# Mutating a minibinder against a winged helix domain

The target is a winged helix DNA-binding domain-containing protein from *Amycolatopsis arida*.

Target sequence: MSPMCDGRGERDRLLLHRTRLLVAVALFGMRWCRWSQIRAVVGEPAAIRTHLARLWLAGYVRVRRVDRVWWVRLTPVGFVRASAHLHWWHGVVVRTAEVLAALPPGVDEIGGDT

Starting binder: PEREQVEPGVYAAEVGDWTAALWPGPTDPADIDEDDPYAGKWQVLLLLNDDPDPRIGRFLPFATRAEADAFFDSL

Here is the predicted structure of the unmutated complex.
């Protein structure tokens, strides 16, 4: 892997949505899980089915229905992308902490009367 | 194909070696990606039971329920 790509962190647009990130992370064990178990862990946010289908279409997860039970798992691509995205978020958190530590002075009120 | 309601507003059917599902897309601004082509659309998922490769399957948005129903019923 080229150092230019920095395999530690890379933003993934699909995983910027909280629900899609949480679903991908819930599948980090990379085993087939019942979809109902994943929904319970993530807290069943609205539109979770649409987000699962978006992850499936992108190749981040696999989805099967066996005997009327839905099963899901994370693919190797999904794992690499989600891991890189989490490292990217870690970088964001570090930068915000640096900004917070160096806040500019401000005023409680801007002059002027309306 | 004969559809089964698997959850409120969510339907599924077996069509040969395929599974089809139908549900309404997100309409709540808190749930909508601003540039998501599926937001606010009726959604049909088609996946092959034995090989759920998304290159073989389909995830289709429809502007109206009637269009989604017509497609689903044609399977």
């Amino acid at each position: 892997m080229s150092p230019m790509c920095d395999g530690r962190g890379e933003r993934d647009r699909l995983l910027l949505h909280r629900t899609r990130l949480l679903v991908a992370v819930a599948l980090f064990g990379m085993r087939w899980c019942r979809w109902s178990q994943i929904r319970a862990v993530v807290g069943e946010p609205a539109a979770i089915r649409t987000h699962l289908a978006r992850l499936w279409l992108a190749g981040y997860v696999r989805v099967r229905r066996v005997d009327r039970v839905w099963w899901v798992r994370l693919t190797p691509v999904g794992f690499v992308r989600a891991s890189a995205h989490l490292h990217w978020w870690h970088g964001v958190v570090v930068r915000t902490a640096e900004v917070l530590a160096a806040l500019p002075p401000g005023v409680d009120e801007i002059g002027g009367d309306t | 194909p004969e559809r089964e309601q698997v959850e409120p507003g969510v339907y599924a059917a077996e069509v040969g070696d395929w599974t089809a599902a139908l549900w309404p897309g997100p309409t709540d601004p808190a749930d909508i990606d601003e540039d998501d082509p599926y937001a606010g659309k009726w959604q049909v998922l088609l996946l092959l039971n034995d090989d759920p490769d998304p290159r073989i399957g389909r995830f289709l948005p429809f502007a109206t329920r009637a269009e989604a129903d017509a497609f689903f019923d044609s399977l």

All structures and outcomes here are computed predictions, not measurements.

## Trial 1: F59V

Binder F59, on strand 5, rests against target A53, R54 and L57. F59V is predicted to weaken binding, so the starting binder remains the working design. Valine reaches target W56 and L57 but leaves A53 and R54, probably being too small to cover this helix face.

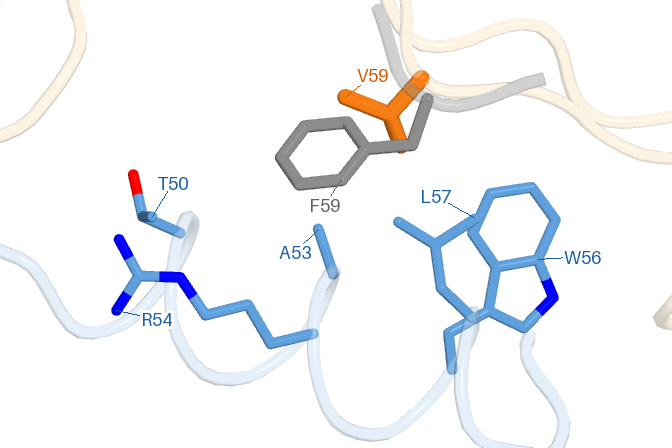
F59V beside target A53, R54, W56 and L57, with the old side chain gray, the new one orange and target residues blue. Dashes in these pictures mark polar contacts in a single prediction; a bond that most other predictions lack is treated as absent in the text.

## Trial 2: D33N+L45V

Binder loop residue D33 forms salt bridges with target R20 and R54, while L45, on strand 4, lies against target W56. The variant's predicted affinity is far lower than the working design's. No reliable complex emerges, and the lost charge cannot be separated from the shortened hydrophobic side chain as the cause.

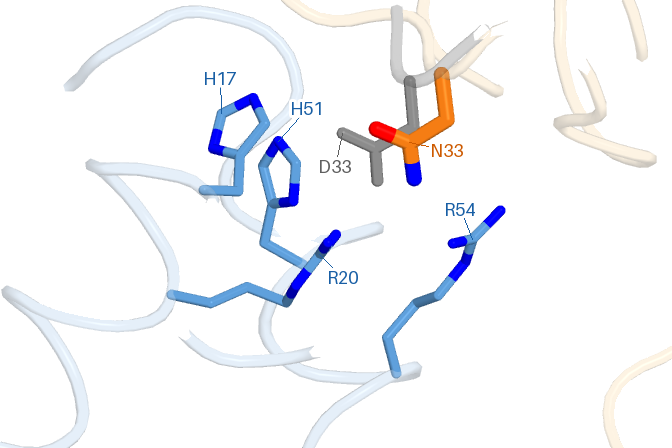
D33N with target H17, R20, H51 and R54.

## Trial 3: Q43H

Binder Q43, on strand 4, touches and hydrogen-bonds to target T50. Q43H performs better in the prediction and becomes the working design. Histidine keeps both interactions, perhaps holding them more steadily with its rigid ring. Binder D31 gains a backbone hydrogen bond to target H17, while binder D33 loses its salt bridges, which suggests they are dispensable.

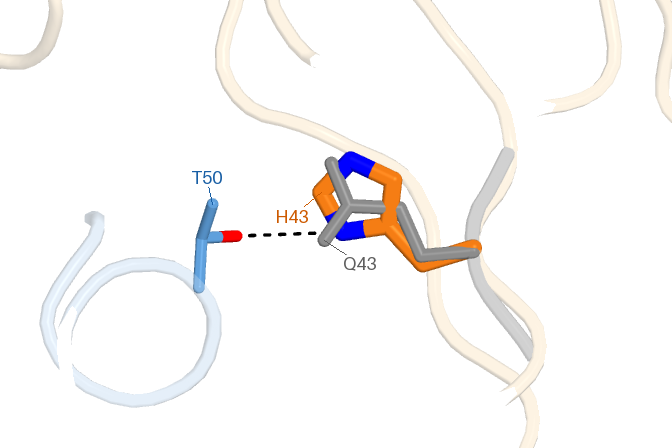
Q43H with target T50.

## Trial 4: V10A+L45I+R58Q

On the binder's strands, V10 meets target R49, L45 meets target W56, and R58 grazes W56. Predicted association is strongly disfavored relative to the working design. Each replacement keeps its partner, although binder D31 loses backbone hydrogen bonds to target H17 and H51. The contacts do not single out a responsible mutation.

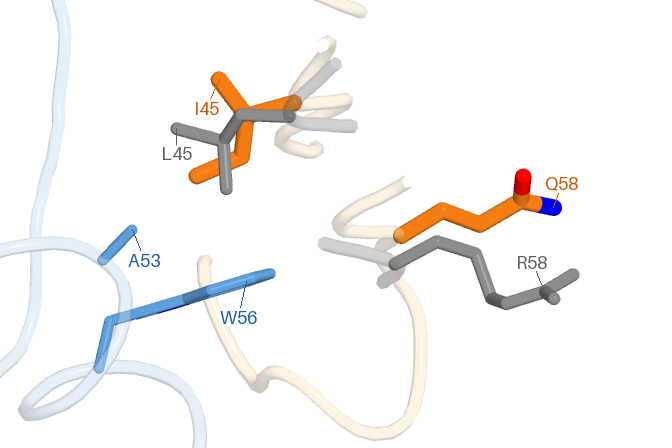
L45I and R58Q with target A53 and W56.

## Trial 5: I32A+F59V

Binder loop residue I32 brushes target H17, T50 and H51, and F59 covers target A53, R54 and L57. The pair is predicted to make binding much weaker. A32 has no lasting contact, and V59 touches target A53, W56 and L57 but again misses R54. Valine was already unfavorable alone, and trimming I32 may loosen the loop as well.

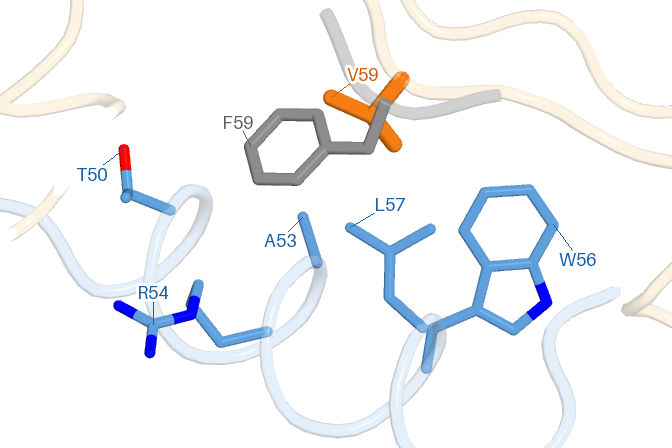
F59V with target T50, A53, R54, W56 and L57.

## Trial 6: E7R+D51S+D53N

Binder E7, on strand 1, pairs with target R39 and R49. In a binder loop, D51 and D53 skim target R62, and D53 also skims W56. Modelled affinity falls far below the working design's, with no dependable pose. Removing acids and adding an arginine plausibly creates repulsion on this arginine-rich surface, though no mutation is isolated.

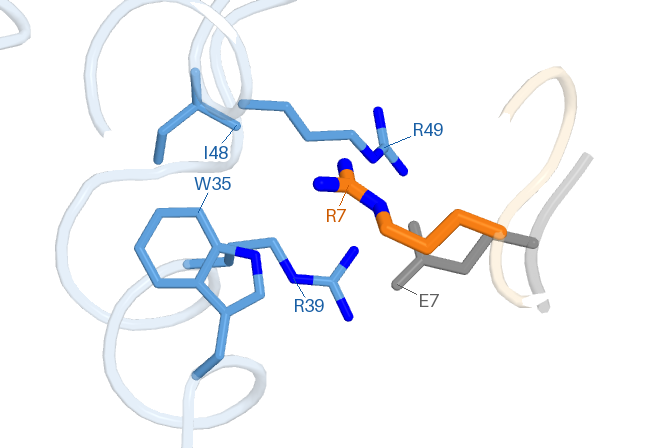
E7R, laid onto the earlier design's pose, with target W35, R39, I48 and R49.

## Trial 7: D31V+D36E+L47W

In a binder loop, D31 makes backbone hydrogen bonds with target H17 and H51, and D36 pairs with target R54. Binder L47, on strand 4, sits against target W56 and V63. This variant performs far worse computationally and finds no convincing placement. Tryptophan may crowd the hydrophobic patch, but either loop mutation could also be responsible.

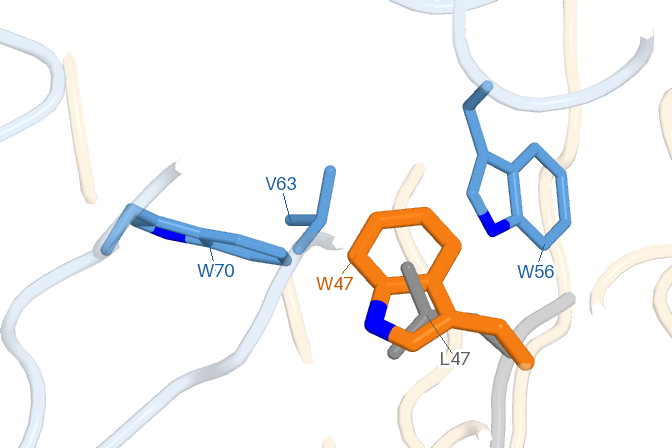
L47W with target W56, V63 and W70.

## Trial 8: L48K+D51P

Binder L48, on strand 4, has no persistent target contact, and loop residue D51 only grazes target R62. With both mutations, predicted association is favored, and this becomes the working design. Neither new residue holds the target, but binder T19, A21 and W23 gain packing against target R65, W70 and T50, respectively. Binder P52 and P54 let go of target W56. The benefit seems indirect, perhaps through a reshaped loop, and cannot be assigned to either mutation.

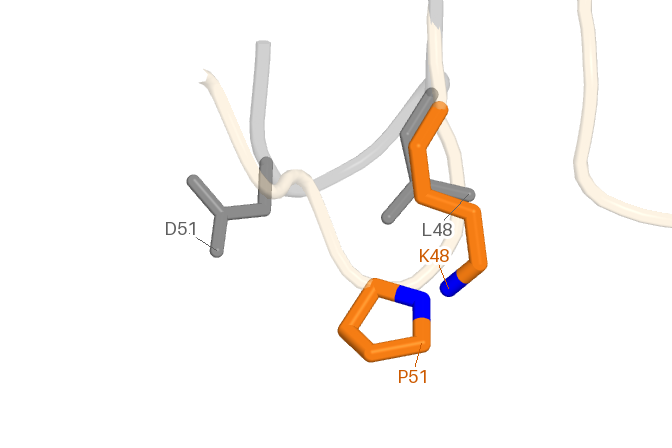
L48K and D51P, with the old binder laid onto the new pose and no target residue close enough to draw.

## Trial 9: E34R+P54L+A63D

Of these binder loop residues, only P54 keeps a target contact, against R62. The three mutations render the binder much less potent in the prediction. R34 and D63 stay off the interface, while L54 meets target L86, W89 and H90 in a shifted pose. Binder W23 loses target T50 and A53, so the new hydrophobic contact may come at the original site's expense.

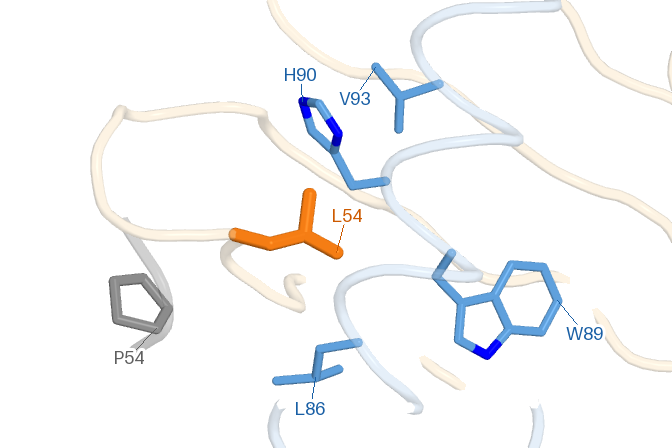
P54L with target L86, W89, H90 and V93, the old binder laid onto the new pose.

## Trial 10: E4D+G25R

Binder E4, on strand 1, forms salt bridges with target R65 and R68, and loop residue G25 barely reaches target T50. Predicted affinity is far lower, and the pose becomes uncertain. Aspartate may be too short to reach the arginines, or arginine may not fit where glycine sat.

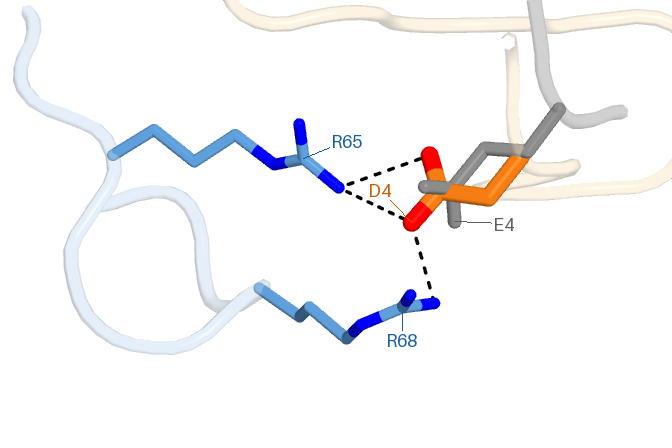
E4D with target R65 and R68.

## Trial 11: D31L+H43L

Binder D31 touches target A46 and makes backbone hydrogen bonds with H17 and H51, while binder H43 hydrogen-bonds to target T50. The variant fares much worse in the prediction. L31 preserves those loop contacts, but L43 can only lean on T50, and binder W23 loses its packing there. The missing hydrogen bond is a plausible cause, though D31L may contribute.

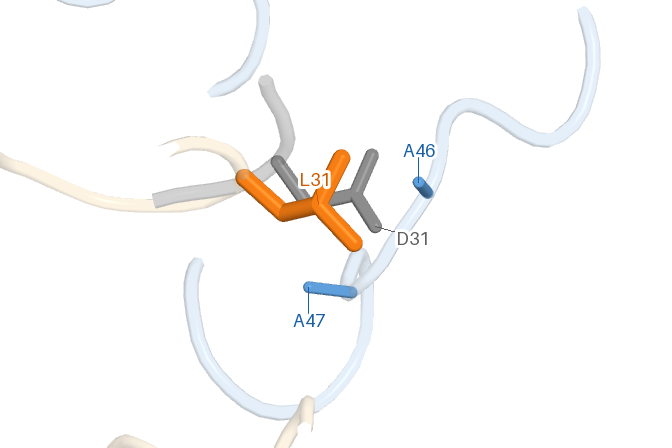
D31L with target A46 and A47.

## Trial 12: P54L

Binder loop residue P54 rests on target R62. With P54L alone, modelled association is strongly disfavored. Leucine again finds target L86, W89 and H90 in a different pose, so this mutation could suffice to explain trial 9. In this sequence context, the exposed leucine seems to encourage a competing placement.

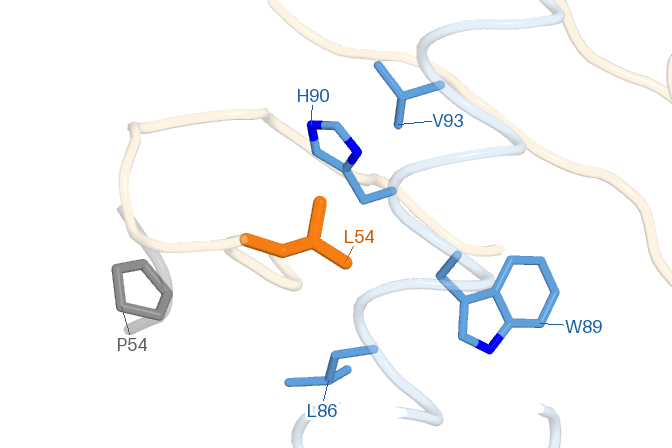
P54L with target L86, W89, H90 and V93, the old binder laid onto the new pose.

## Trial 13: V6E

Binder V6, on strand 1, just reaches target R65. V6E makes predicted binding neither stronger nor weaker, and the working design stays. Glutamate pairs with R65 and both touches and hydrogen-bonds to target W70. Those gains may be offset by binder D31 losing its backbone bond to target H17 and binder Y38 leaving target L57.

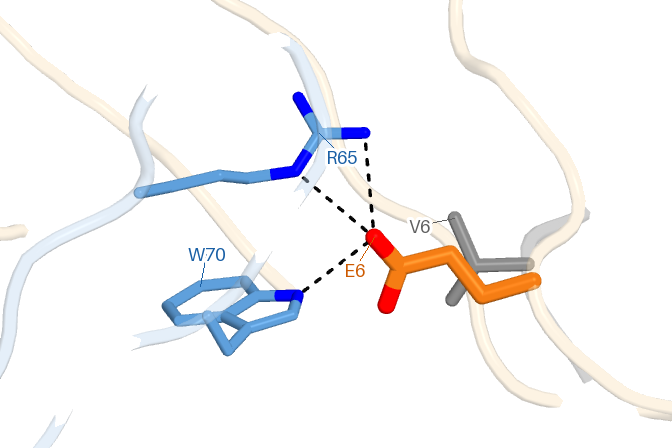
V6E with target R65 and W70.

## Trial 14: A12F+E14R

On binder strand 2, A12 lightly touches target R65 and W70, and E14 forms a salt bridge with R65. Computed affinity is far lower, with no trustworthy complex. R14 would face a like charge, and F12 may crowd the same spot. Either could account for the loss.

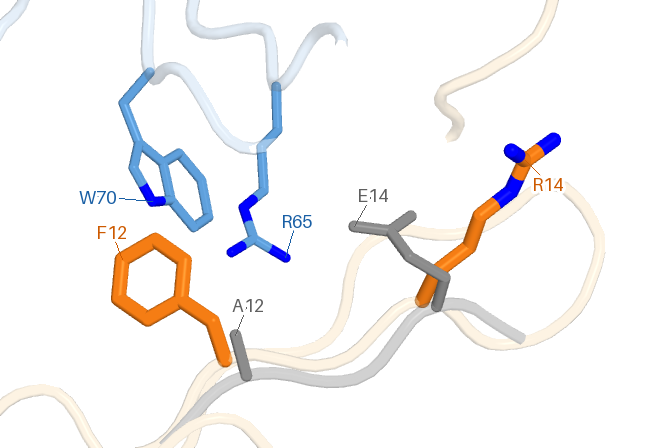
A12F and E14R, laid onto the earlier design's pose, with target R65 and W70.

## Trial 15: W23S

Binder W23, on strand 3, spreads across target R49, T50 and A53 and hydrogen-bonds to T50. W23S is predicted to perform far worse than the working design, and no well-defined pose remains. Serine cannot replace the broad indole surface, so this single mutation points to W23 as an anchor.

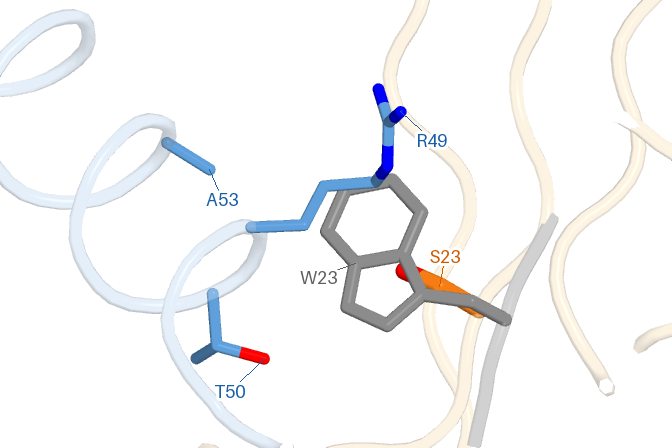
W23S with target R49, T50 and A53.

## Trial 16: A63D

Binder A63 lies in a loop with no steady hold on the target. With A63D, predicted association is on par with the working design, which is kept. Aspartate also makes no lasting contact, suggesting that negative charge adds little without a partner.

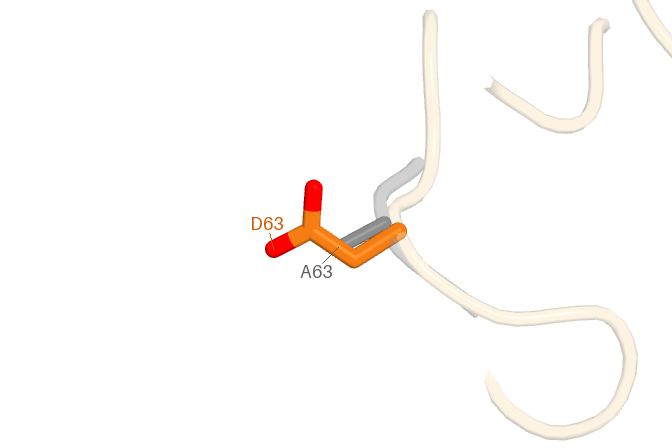
A63D, with no target residue close enough to draw.

## Trial 17: N49Q+G57L

Binder loop residue N49 hydrogen-bonds to the backbone of target R65, and G57, on strand 5, grazes target W56. The pair is predicted to weaken binding greatly and leaves the placement unresolved. The longer glutamine may misalign the hydrogen bond, or leucine may lack room beside W56.

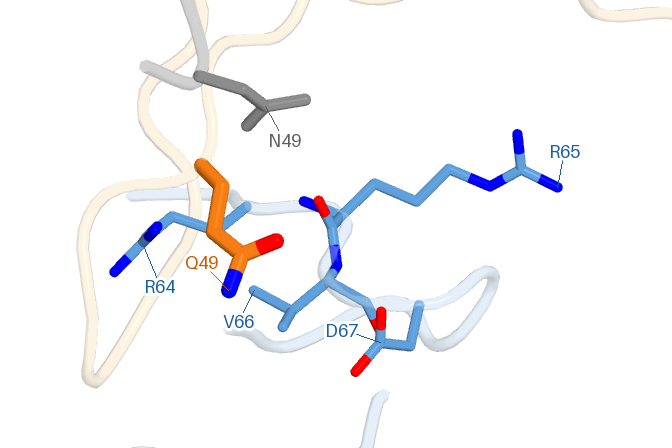
N49Q, laid onto the earlier design's pose, with target R64, R65, V66 and D67.

## Trial 18: V6E+P54L+F59L

Binder V6 skims target R65, P54 touches target R62, and F59 now covers target A53, R54, W56 and L57. The variant's predicted affinity is higher, and it becomes the working design. E6 again engages target R65 and W70, L59 sits on target A53 and L57, and L54 has no steady contact.

Alone, V6E was neutral and P54L strongly unfavorable, so context matters. The other mutations may hold the binder at its original site, but F59L is never tested alone and cannot take the credit. L59 misses target R54 just as valine did, so that contact is apparently not essential.

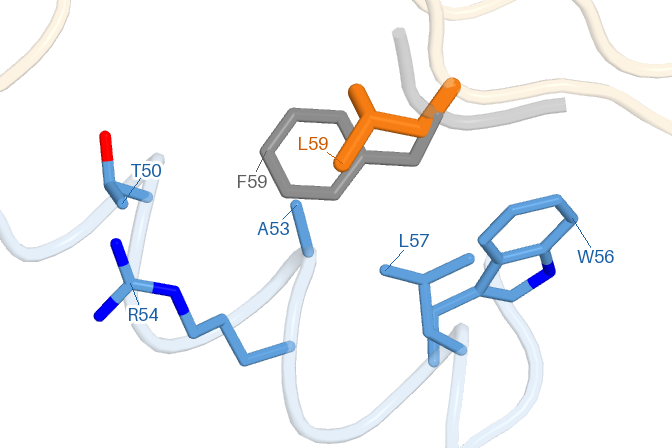
F59L with target T50, A53, R54, W56 and L57.

## The resulting design

The best design carries V6E+Q43H+L48K+D51P+P54L+F59L. It has a confidently modelled interface and is predicted to bind far better than the starting binder.

Final binder: PEREQEEPGVYAAEVGDWTAALWPGPTDPADIDEDDPYAGKWHVLLLKNDPPDLRIGRLLPFATRAEADAFFDSL

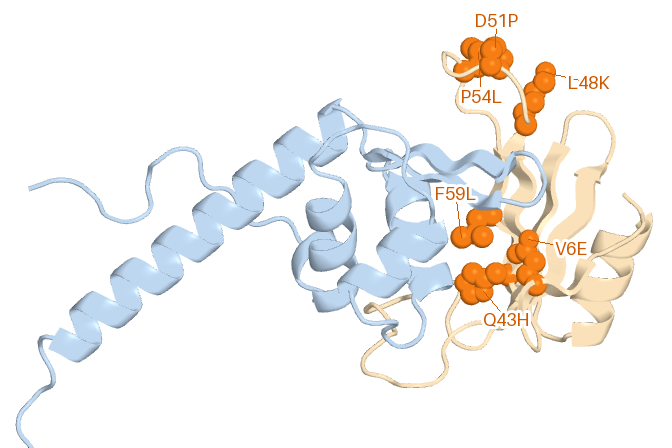
The whole final complex, with the target pale blue, the binder pale orange and side chains that differ from the start as orange spheres.

## What this target wants

The predictions favor a large aromatic at binder position 23, covering target R49, T50 and A53, and a hydrogen-bonding side chain at binder 43, where histidine outperforms glutamine beside T50. In the best design, leucines at binder 45, 47 and 59 cover target A53, W56, L57 and V63. Valine at 59 fares poorly.

Around this core, the predictions favor keeping acids opposite the target's arginines: binder E4, E6 and E14 at R65, E4 also at R68, E7 at R39 and R49, and D36 at R54. Binder D31 adds hydrogen bonds to target H17 and H51. The evidence here comes mostly from combined mutations, and an extra salt bridge alone need not help.

The predictions argue against shrinking binder W23 and, less directly, against reversing those charges or adding bulk at binder 12, 25, 47 or 57. Leucine at binder 54 is unfavorable alone and appears tolerable only alongside V6E+F59L.